# Shaping a nanobody against staphylococcal VraC

Our target is VraC, a protein from Staphylococcus. The site we are looking at is mostly helical, with contributions from strands and loops, and it mixes aromatic and aliphatic side chains with polar and charged ones.

Here is the target sequence: MRPSYNENIFKTIQFIEADVRAYCALFQQQYTGKVPVLMCAQLWPNFDLFSQFLNDKIILTETRVAKNKELIVDQSYHAHLTCISQRQIKNITKYQFCLQLTIQGEVCVEIEQTFIKEGGSGAV

And here is the starting nanobody: QLQLVESGGGLVQAGGSMRLSCAASGTIFGNLVGWHRQAPGKQRELVAKILFSQTDYDDSVKGRFTISRDNTKNTVYLQMNSLKVEDTAVYYCAAYEFRRVGPDYWGQGTQVTVSS

Predicted complex (target, then binder):
Amino acid sequence: MRPSYNENIFKTIQFIEADVRAYCALFQQQYTGKVPVLMCAQLWPNFDLFSQFLNDKIILTETRVAKNKELIVDQSYHAHLTCISQRQIKNITKYQFCLQLTIQGEVCVEIEQTFIKEGGSGAV
Amino acid sequence: QLQLVESGGGLVQAGGSMRLSCAASGTIFGNLVGWHRQAPGKQRELVAKILFSQTDYDDSVKGRFTISRDNTKNTVYLQMNSLKVEDTAVYYCAAYEFRRVGPDYWGQGTQVTVSS
Repeated sequence: MRPSYNENIFKTIQFIEADVRAYCALFQQQYTGKVPVLMCAQLWPNFDLFSQFLNDKIILTETRVAKNKELIVDQSYHAHLTCISQRQIKNITKYQFCLQLTIQGEVCVEIEQTFIKEGGSGAV
Repeated sequence: QLQLVESGGGLVQAGGSMRLSCAASGTIFGNLVGWHRQAPGKQRELVAKILFSQTDYDDSVKGRFTISRDNTKNTVYLQMNSLKVEDTAVYYCAAYEFRRVGPDYWGQGTQVTVSS
């Protein structure tokens, strides 16, 4: 397990209308006043937890998304990032992170993302 | 391959302002873009980053530097105000590919020199 099993990172985030419109145009999707869930899946590089990997080559291999409530443009949400597992098998290290977007204590979106790193520190 | 070209560096008096530009050869919306700097004899350090409209800054530049993006020009800017001699460095633009962690693309750098 990577250090900081219980490490939690919090940010207040807001998806402004201009960005959501630009995202929808880039991916040929209709703008609906709601935030596309996969746009949320791109937030991970902005968290300081990932700053520990700035000099590493790790690759996102899987994204799982659960949506319980629509995300609305210009609304503020609490984003909570947790490292849920880290395993090393031979010279591959596998990381799993969970991002939850909440408002008033209600989980609106949950995103689990899996990354792998080949070699690096801890490899033999 | 995404190419990044910095411009806007030069000589400026302490207390002055300067705006750096990072022009990309293709779409950079959806990529994290960061400005890094390296002073003589020091390690390269991240000073500001932007993803969508979400920004973050190193404590040493908060309130003085502003990162922004113009998607129609595929350009990210660093507005530097109230410059100090210790801001003297080569400034680099870096972009992170969505599927990878860590900067995948670097510019060649632009020198900023702040004189007292």

Residues are numbered sequentially along each chain, without an antibody numbering scheme. All the structures and binding effects we discuss are computed predictions, and none has been measured.

At the outset, the nanobody's CDR1 lies by target A22 and Y23, CDR2 reaches target D19 and N46, and CDR3 extends toward target F50 and I58. Each round changes the best design so far, which we call the reference, and ranks the variant against it.

## Round 1: V101Y

We begin in CDR3 with V101Y, which is predicted to impair binding severely. The valine sits among target W44, F50, F53, I58 and F115, and its backbone hydrogen-bonds to that of I58. With tyrosine, the nanobody has no reliable placement, so we have no new contacts to explain the loss. The starting design remains the reference.

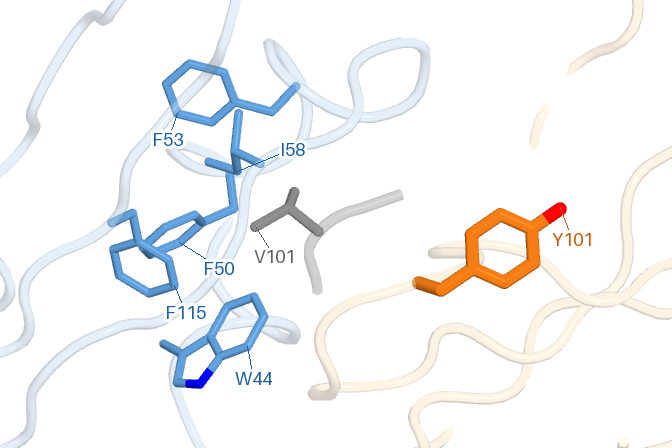
V101Y overlaid on the reference pose, with the old side chain in gray, the new one in orange, and target W44, F50, F53, I58 and F115 in blue. Here and below, any dashes link polar atoms that lie close in one sampled model; the text goes by what most predictions agree on, which may be fewer bonds.

## Round 2: F29A

With F29A in CDR1, the nanobody is predicted to bind more weakly. The phenylalanine rests against target D19, A22 and Y23, a surface that alanine's methyl group presumably cannot cover. The variant's position is uncertain, and we keep the reference.

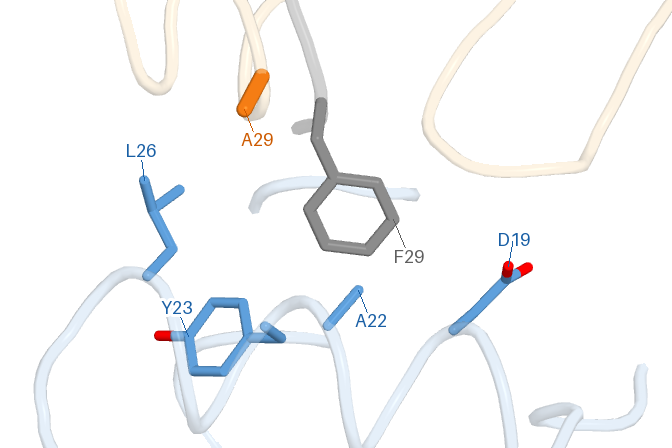
F29A beside target D19, A22, Y23 and L26.

## Round 3: F98S+V101Y

The CDR3 pair F98S+V101Y leaves predicted binding about the same. Binder F98 touches target A41, Q42 and L60, whereas serine finds no lasting partner. Binder Y101 now lies against target W44, P45, F50, S51, F53 and L54 and keeps the backbone bond to I58, while binder R100 picks up target I59.

So tyrosine can fit here, perhaps because removing the nearby ring lets the loop adjust. Neither change is carried forward.

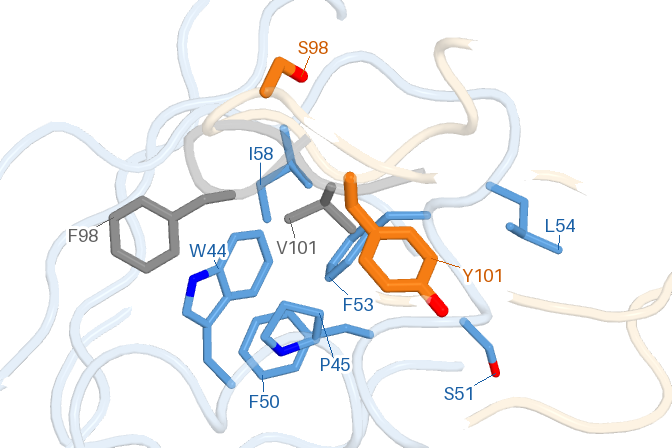
F98S+V101Y with target W44, P45, F50, S51, F53, L54 and I58.

## Round 4: R100D

For R100D, also in CDR3, the predicted effect is strongly negative. The arginine only grazes target W44, I58 and I59, and the variant cannot be placed with confidence, so contacts do not explain so large a loss. A carboxylate may be unwelcome beside this nonpolar patch. Arginine stays.

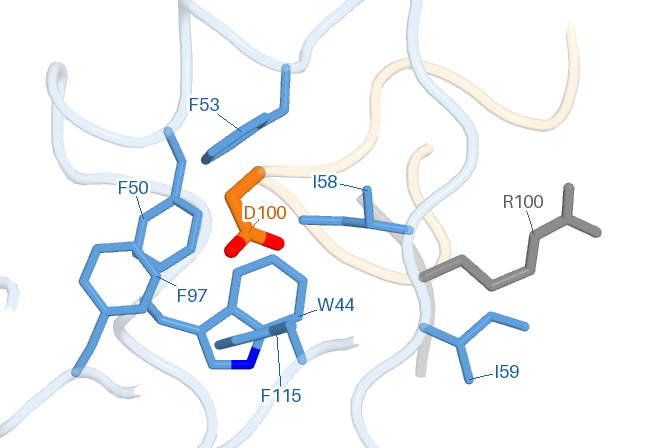
R100D overlaid on the reference pose, near target W44, I58 and I59.

## Round 5: F52R

Moving to CDR2, F52R makes the modelled interaction much weaker. The phenylalanine nestles against target D19, Y23, M39 and Q42, while the arginine variant has no dependable binding geometry. Arginine could in principle pair with D19, but this spot seems to prefer a flat, nonpolar ring. We keep F52.

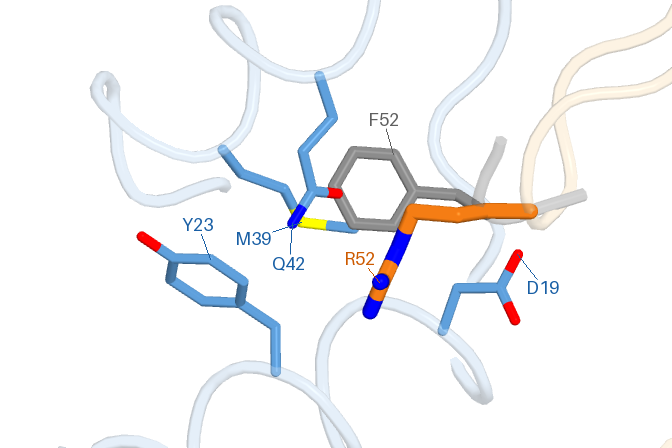
F52R among target D19, Y23, M39 and Q42.

## Round 6: G30D+F98I

Together, G30D+F98I are predicted to impair binding. In the reference, G30 of CDR1 just brushes target Q42, and F98 of CDR3 meets target A41, Q42 and L60. The variant gives no clear arrangement. Either the added charge or the lost ring could be responsible, and we take neither change forward.

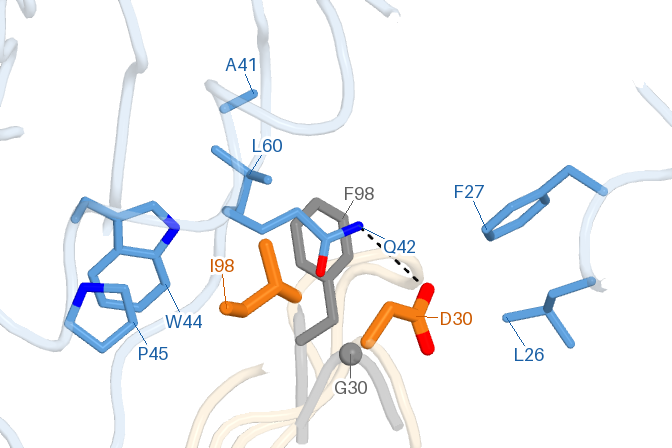
G30D+F98I with nearby target residues, including A41, Q42 and L60.

## Round 7: F29G+V101S

The F29G+V101S variant is predicted to bind far more weakly. Glycine removes the CDR1 ring that covers target A22 and Y23, and serine puts a small polar group where CDR3 meets target W44, F50 and F115. Losing nonpolar surface in both loops is a plausible cause, though no trustworthy pose emerges to confirm it. The reference stands.

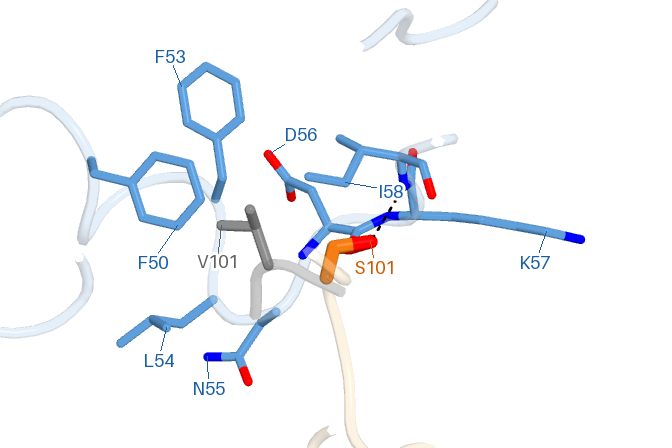
V101S with target F50, F53, L54, I58 and their neighbors.

## Round 8: R100D+V101W

With R100D+V101W in CDR3, the modelled interaction gets much weaker. The lightly engaged arginine and the valine among the target's aromatic rings are both replaced, and the resulting pose is unresolved. R100D already carries a large predicted penalty alone, so we learn little about tryptophan. We set both aside.

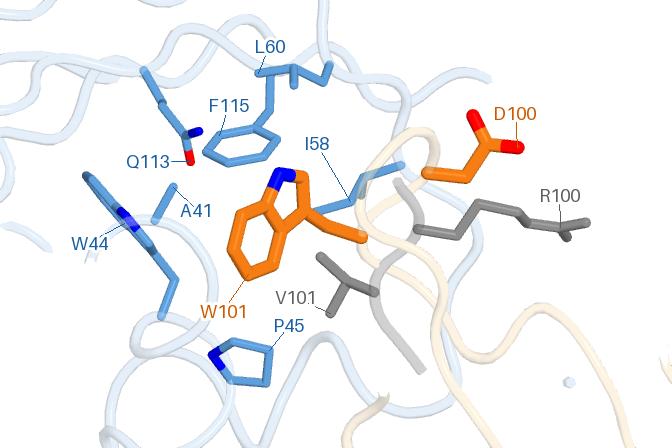
R100D+V101W near target W44, P45, I58, L60 and F115.

## Round 9: S53A

Back in CDR2, S53A is predicted to impair binding sharply. The serine touches target I16 and hydrogen-bonds to target D19 through both its backbone and its side chain. Alanine lacks only the hydroxyl, yet the variant has no settled position. That suggests the hydroxyl's bond to the carboxylate matters, and serine stays.

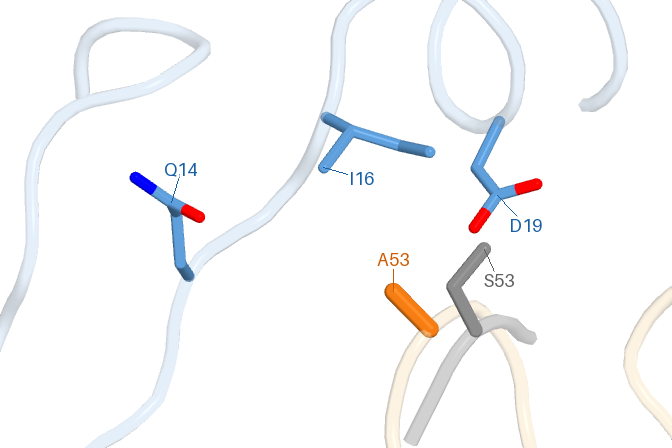
S53A beside target Q14, I16 and D19.

## Round 10: F52L

Next door, F52L has a strongly negative predicted effect. Leucine is still hydrophobic, but it yields no convincing fit where the ring meets target D19, Y23, M39 and Q42. Taken with the arginine result, this suggests that the ring's size and shape count here. F52 is retained.

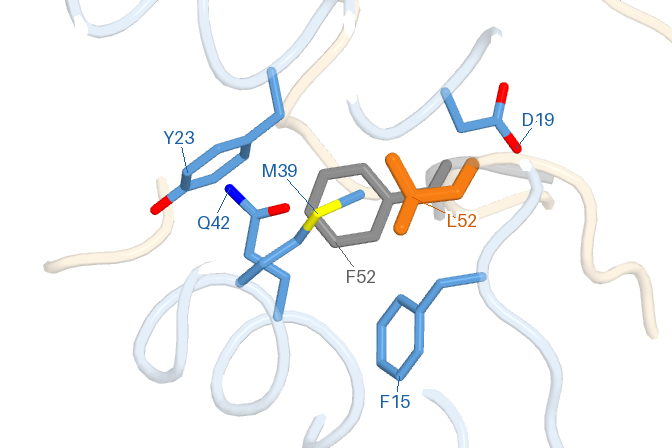
F52L with target F15, D19, Y23, M39 and Q42.

## Round 11: V101F

In CDR3, V101F leaves the modelled interaction essentially unchanged. Phenylalanine keeps valine's contacts with target W44, F50, F53 and I58, including the backbone bond, and trades F115 for P45 and L54. A ring can apparently be accommodated without a net gain, so we stay with valine.

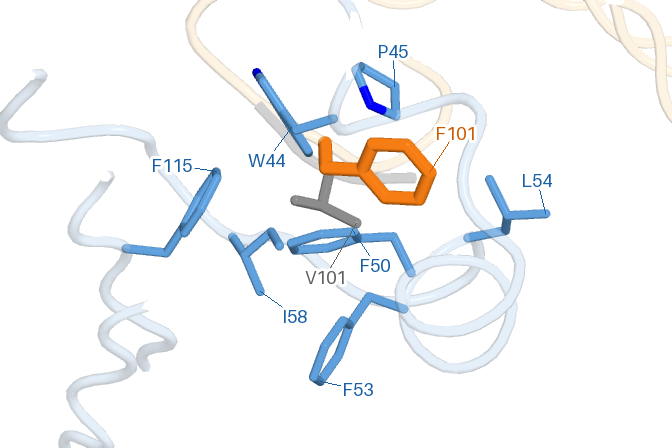
V101F among target W44, P45, F50, F53, L54, I58 and F115.

## Round 12: F29A+G102M

The combination F29A+G102M is predicted to improve binding. In CDR3, glycine hardly reaches target L54, but methionine lies against F53, L54 and I58. In CDR1, alanine gives up the ring's contacts and meets target L26.

The whole pose shifts. Binder H36, L51 and F52 gain contacts with target L54, Q42 and A22, respectively. Binder K49 loses its salt bridge to target D48, and binder L51 and S53 let go of target L43 and I16.

Since F29A alone is unfavorable, the gain probably comes from methionine covering a hydrophobic patch. This variant, with both changes, becomes the reference.

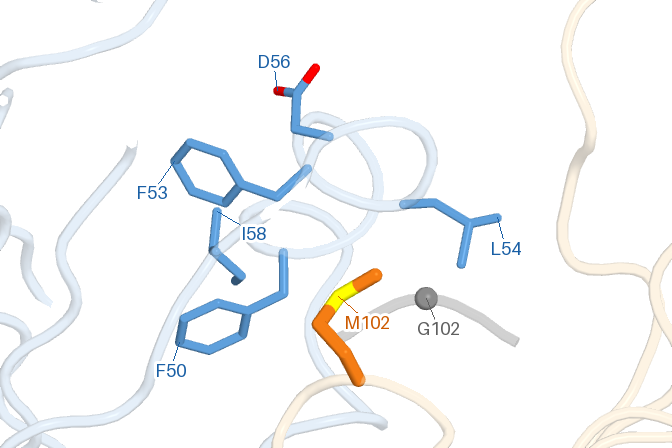
G102M beside target F50, F53, L54, D56 and I58.

## Round 13: L51D+V101Y

With L51D+V101Y, the nanobody is predicted to bind much more weakly. In our new reference, L51 of CDR2 leans on target Q42, and V101 of CDR3 on target W44, F50 and F115. The variant lacks a reliable pose. Because tyrosine's effect has already varied with context, we cannot assign the loss to either change. Both are dropped.

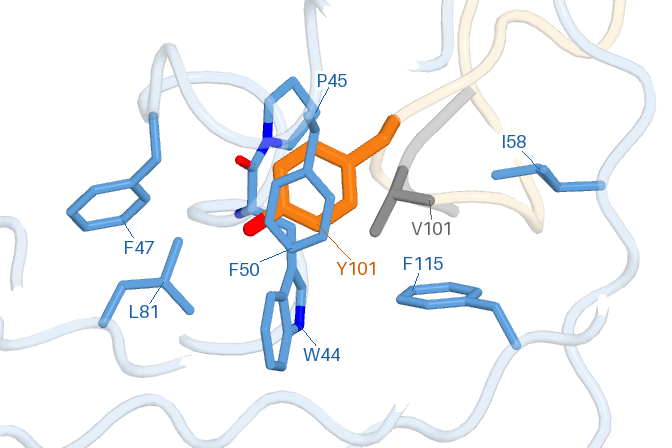
V101Y overlaid on the reference pose, near target W44, F50 and F115.

## Round 14: S53L+R99L

The predicted effect of S53L+R99L is large and negative. In CDR2, leucine removes the hydroxyl that bonds to target D19. In CDR3, it replaces an arginine that lies along target L38 and A41 and makes a backbone hydrogen bond to Q113.

We cannot place this variant confidently. The S53A result suggests that losing the hydroxyl could be enough, which leaves the role of R99L open. The reference holds.

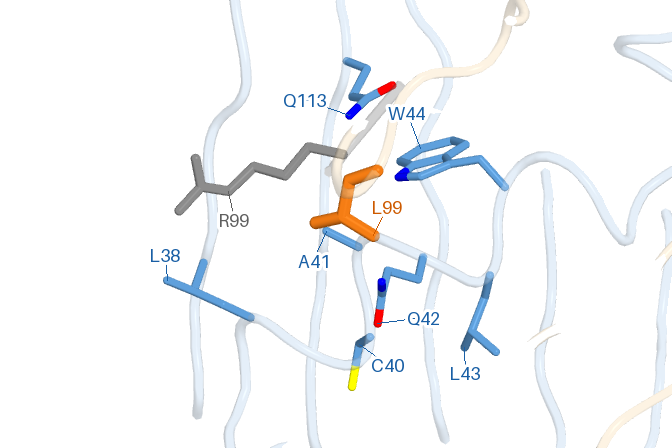
R99L overlaid on the reference pose, near target L38, A41, Q42 and Q113.

## Round 15: L32V

In CDR1, L32V makes the modelled interaction stronger. Leucine and valine both rest on target P45, so the contacts do not tell us why. The shorter side chain may simply sit more comfortably against the proline ring. V32 joins the reference.

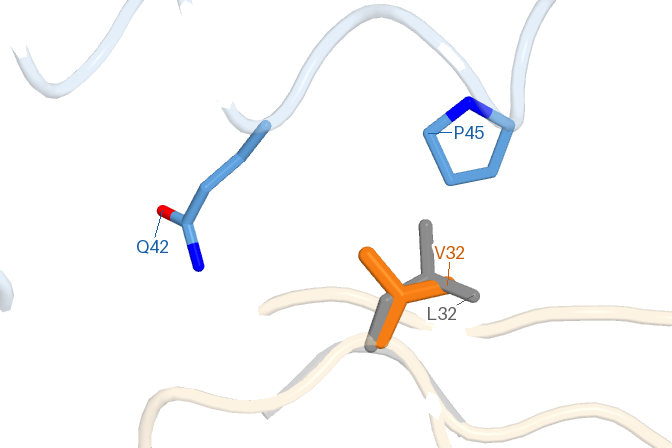
L32V beside target Q42 and P45.

## Round 16: A29I+R100T

The pair A29I+R100T is predicted to impair binding. In CDR1, alanine touches target L26, but the larger isoleucine makes no consistent contact. In CDR3, arginine by now rests on target L60, while threonine only skims W44 and P45. Both positions lose packing, so either may contribute, and we keep A29 and R100.

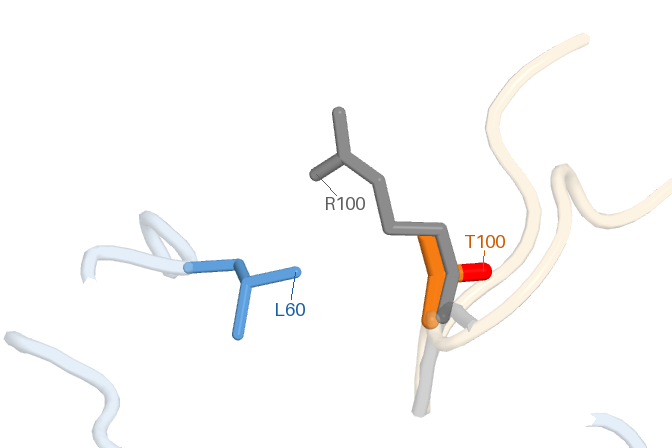
R100T with target L60.

## Round 17: K49N+M102I

The K49N+M102I variant is predicted to bind far more tightly. In CDR2, lysine merely lies against target P45 and N46, whereas asparagine hydrogen-bonds to the P45 backbone and to N46. In CDR3, isoleucine keeps methionine's current contacts with target F50, F53 and L54 and adds I58.

Elsewhere, framework R44 and L46 reach target L54 and N46, respectively, and binder D56 forms a salt bridge with target K11, although binder R100 loses target L60. New polar bonds and a snugger hydrophobic fit may both help, but we cannot separate the two changes. Both are carried forward.

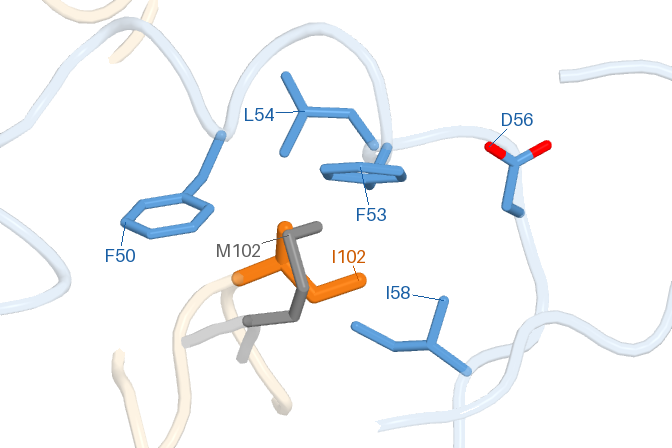
M102I beside target F50, F53, L54, D56 and I58.

## The resulting design: F29A+L32V+K49N+G102I

That last variant is the best of the series. It is predicted to bind far more tightly than the starting nanobody, and its interface is modelled with confidence.

Here is its sequence: QLQLVESGGGLVQAGGSMRLSCAASGTIAGNVVGWHRQAPGKQRELVANILFSQTDYDDSVKGRFTISRDNTKNTVYLQMNSLKVEDTAVYYCAAYEFRRVIPDYWGQGTQVTVSS

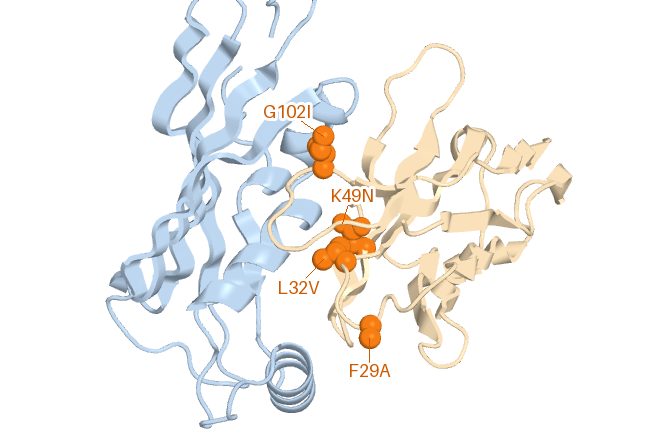
The final complex, with VraC in pale blue, the nanobody in pale orange, and the side chains that differ from the start as orange spheres.

## What VraC wants from a binder

First, the predictions favor hydrophobic CDR3 side chains over the target patch formed by W44, F50, F53, L54, I58 and F115. Binder V101 and I102 share this job, and methionine also serves at 102. Extra bulk at 101 brings no predicted gain: phenylalanine is neutral, and tyrosine is tolerated only alongside F98S. Nearby, binder F98 and R99 cover target L38, A41, Q42 and L60, though neither is tested alone.

Second, they favor an aromatic ring at binder position 52, against target Y23 and M39, with serine at 53 bonding to target D19. Around target P45 and N46, they favor a compact valine at binder position 32 and, at least together with I102, a hydrogen-bonding asparagine at 49. Alanine suffices at binder position 29 once 102 carries a hydrophobic side chain.

Finally, the predictions argue against replacing the binder's F52 with leucine or arginine, removing the S53 hydroxyl, or putting aspartate at 100. Positions 29 and 101 are best judged in combination with other changes, because the same substitution there can appear in designs with very different predicted binding.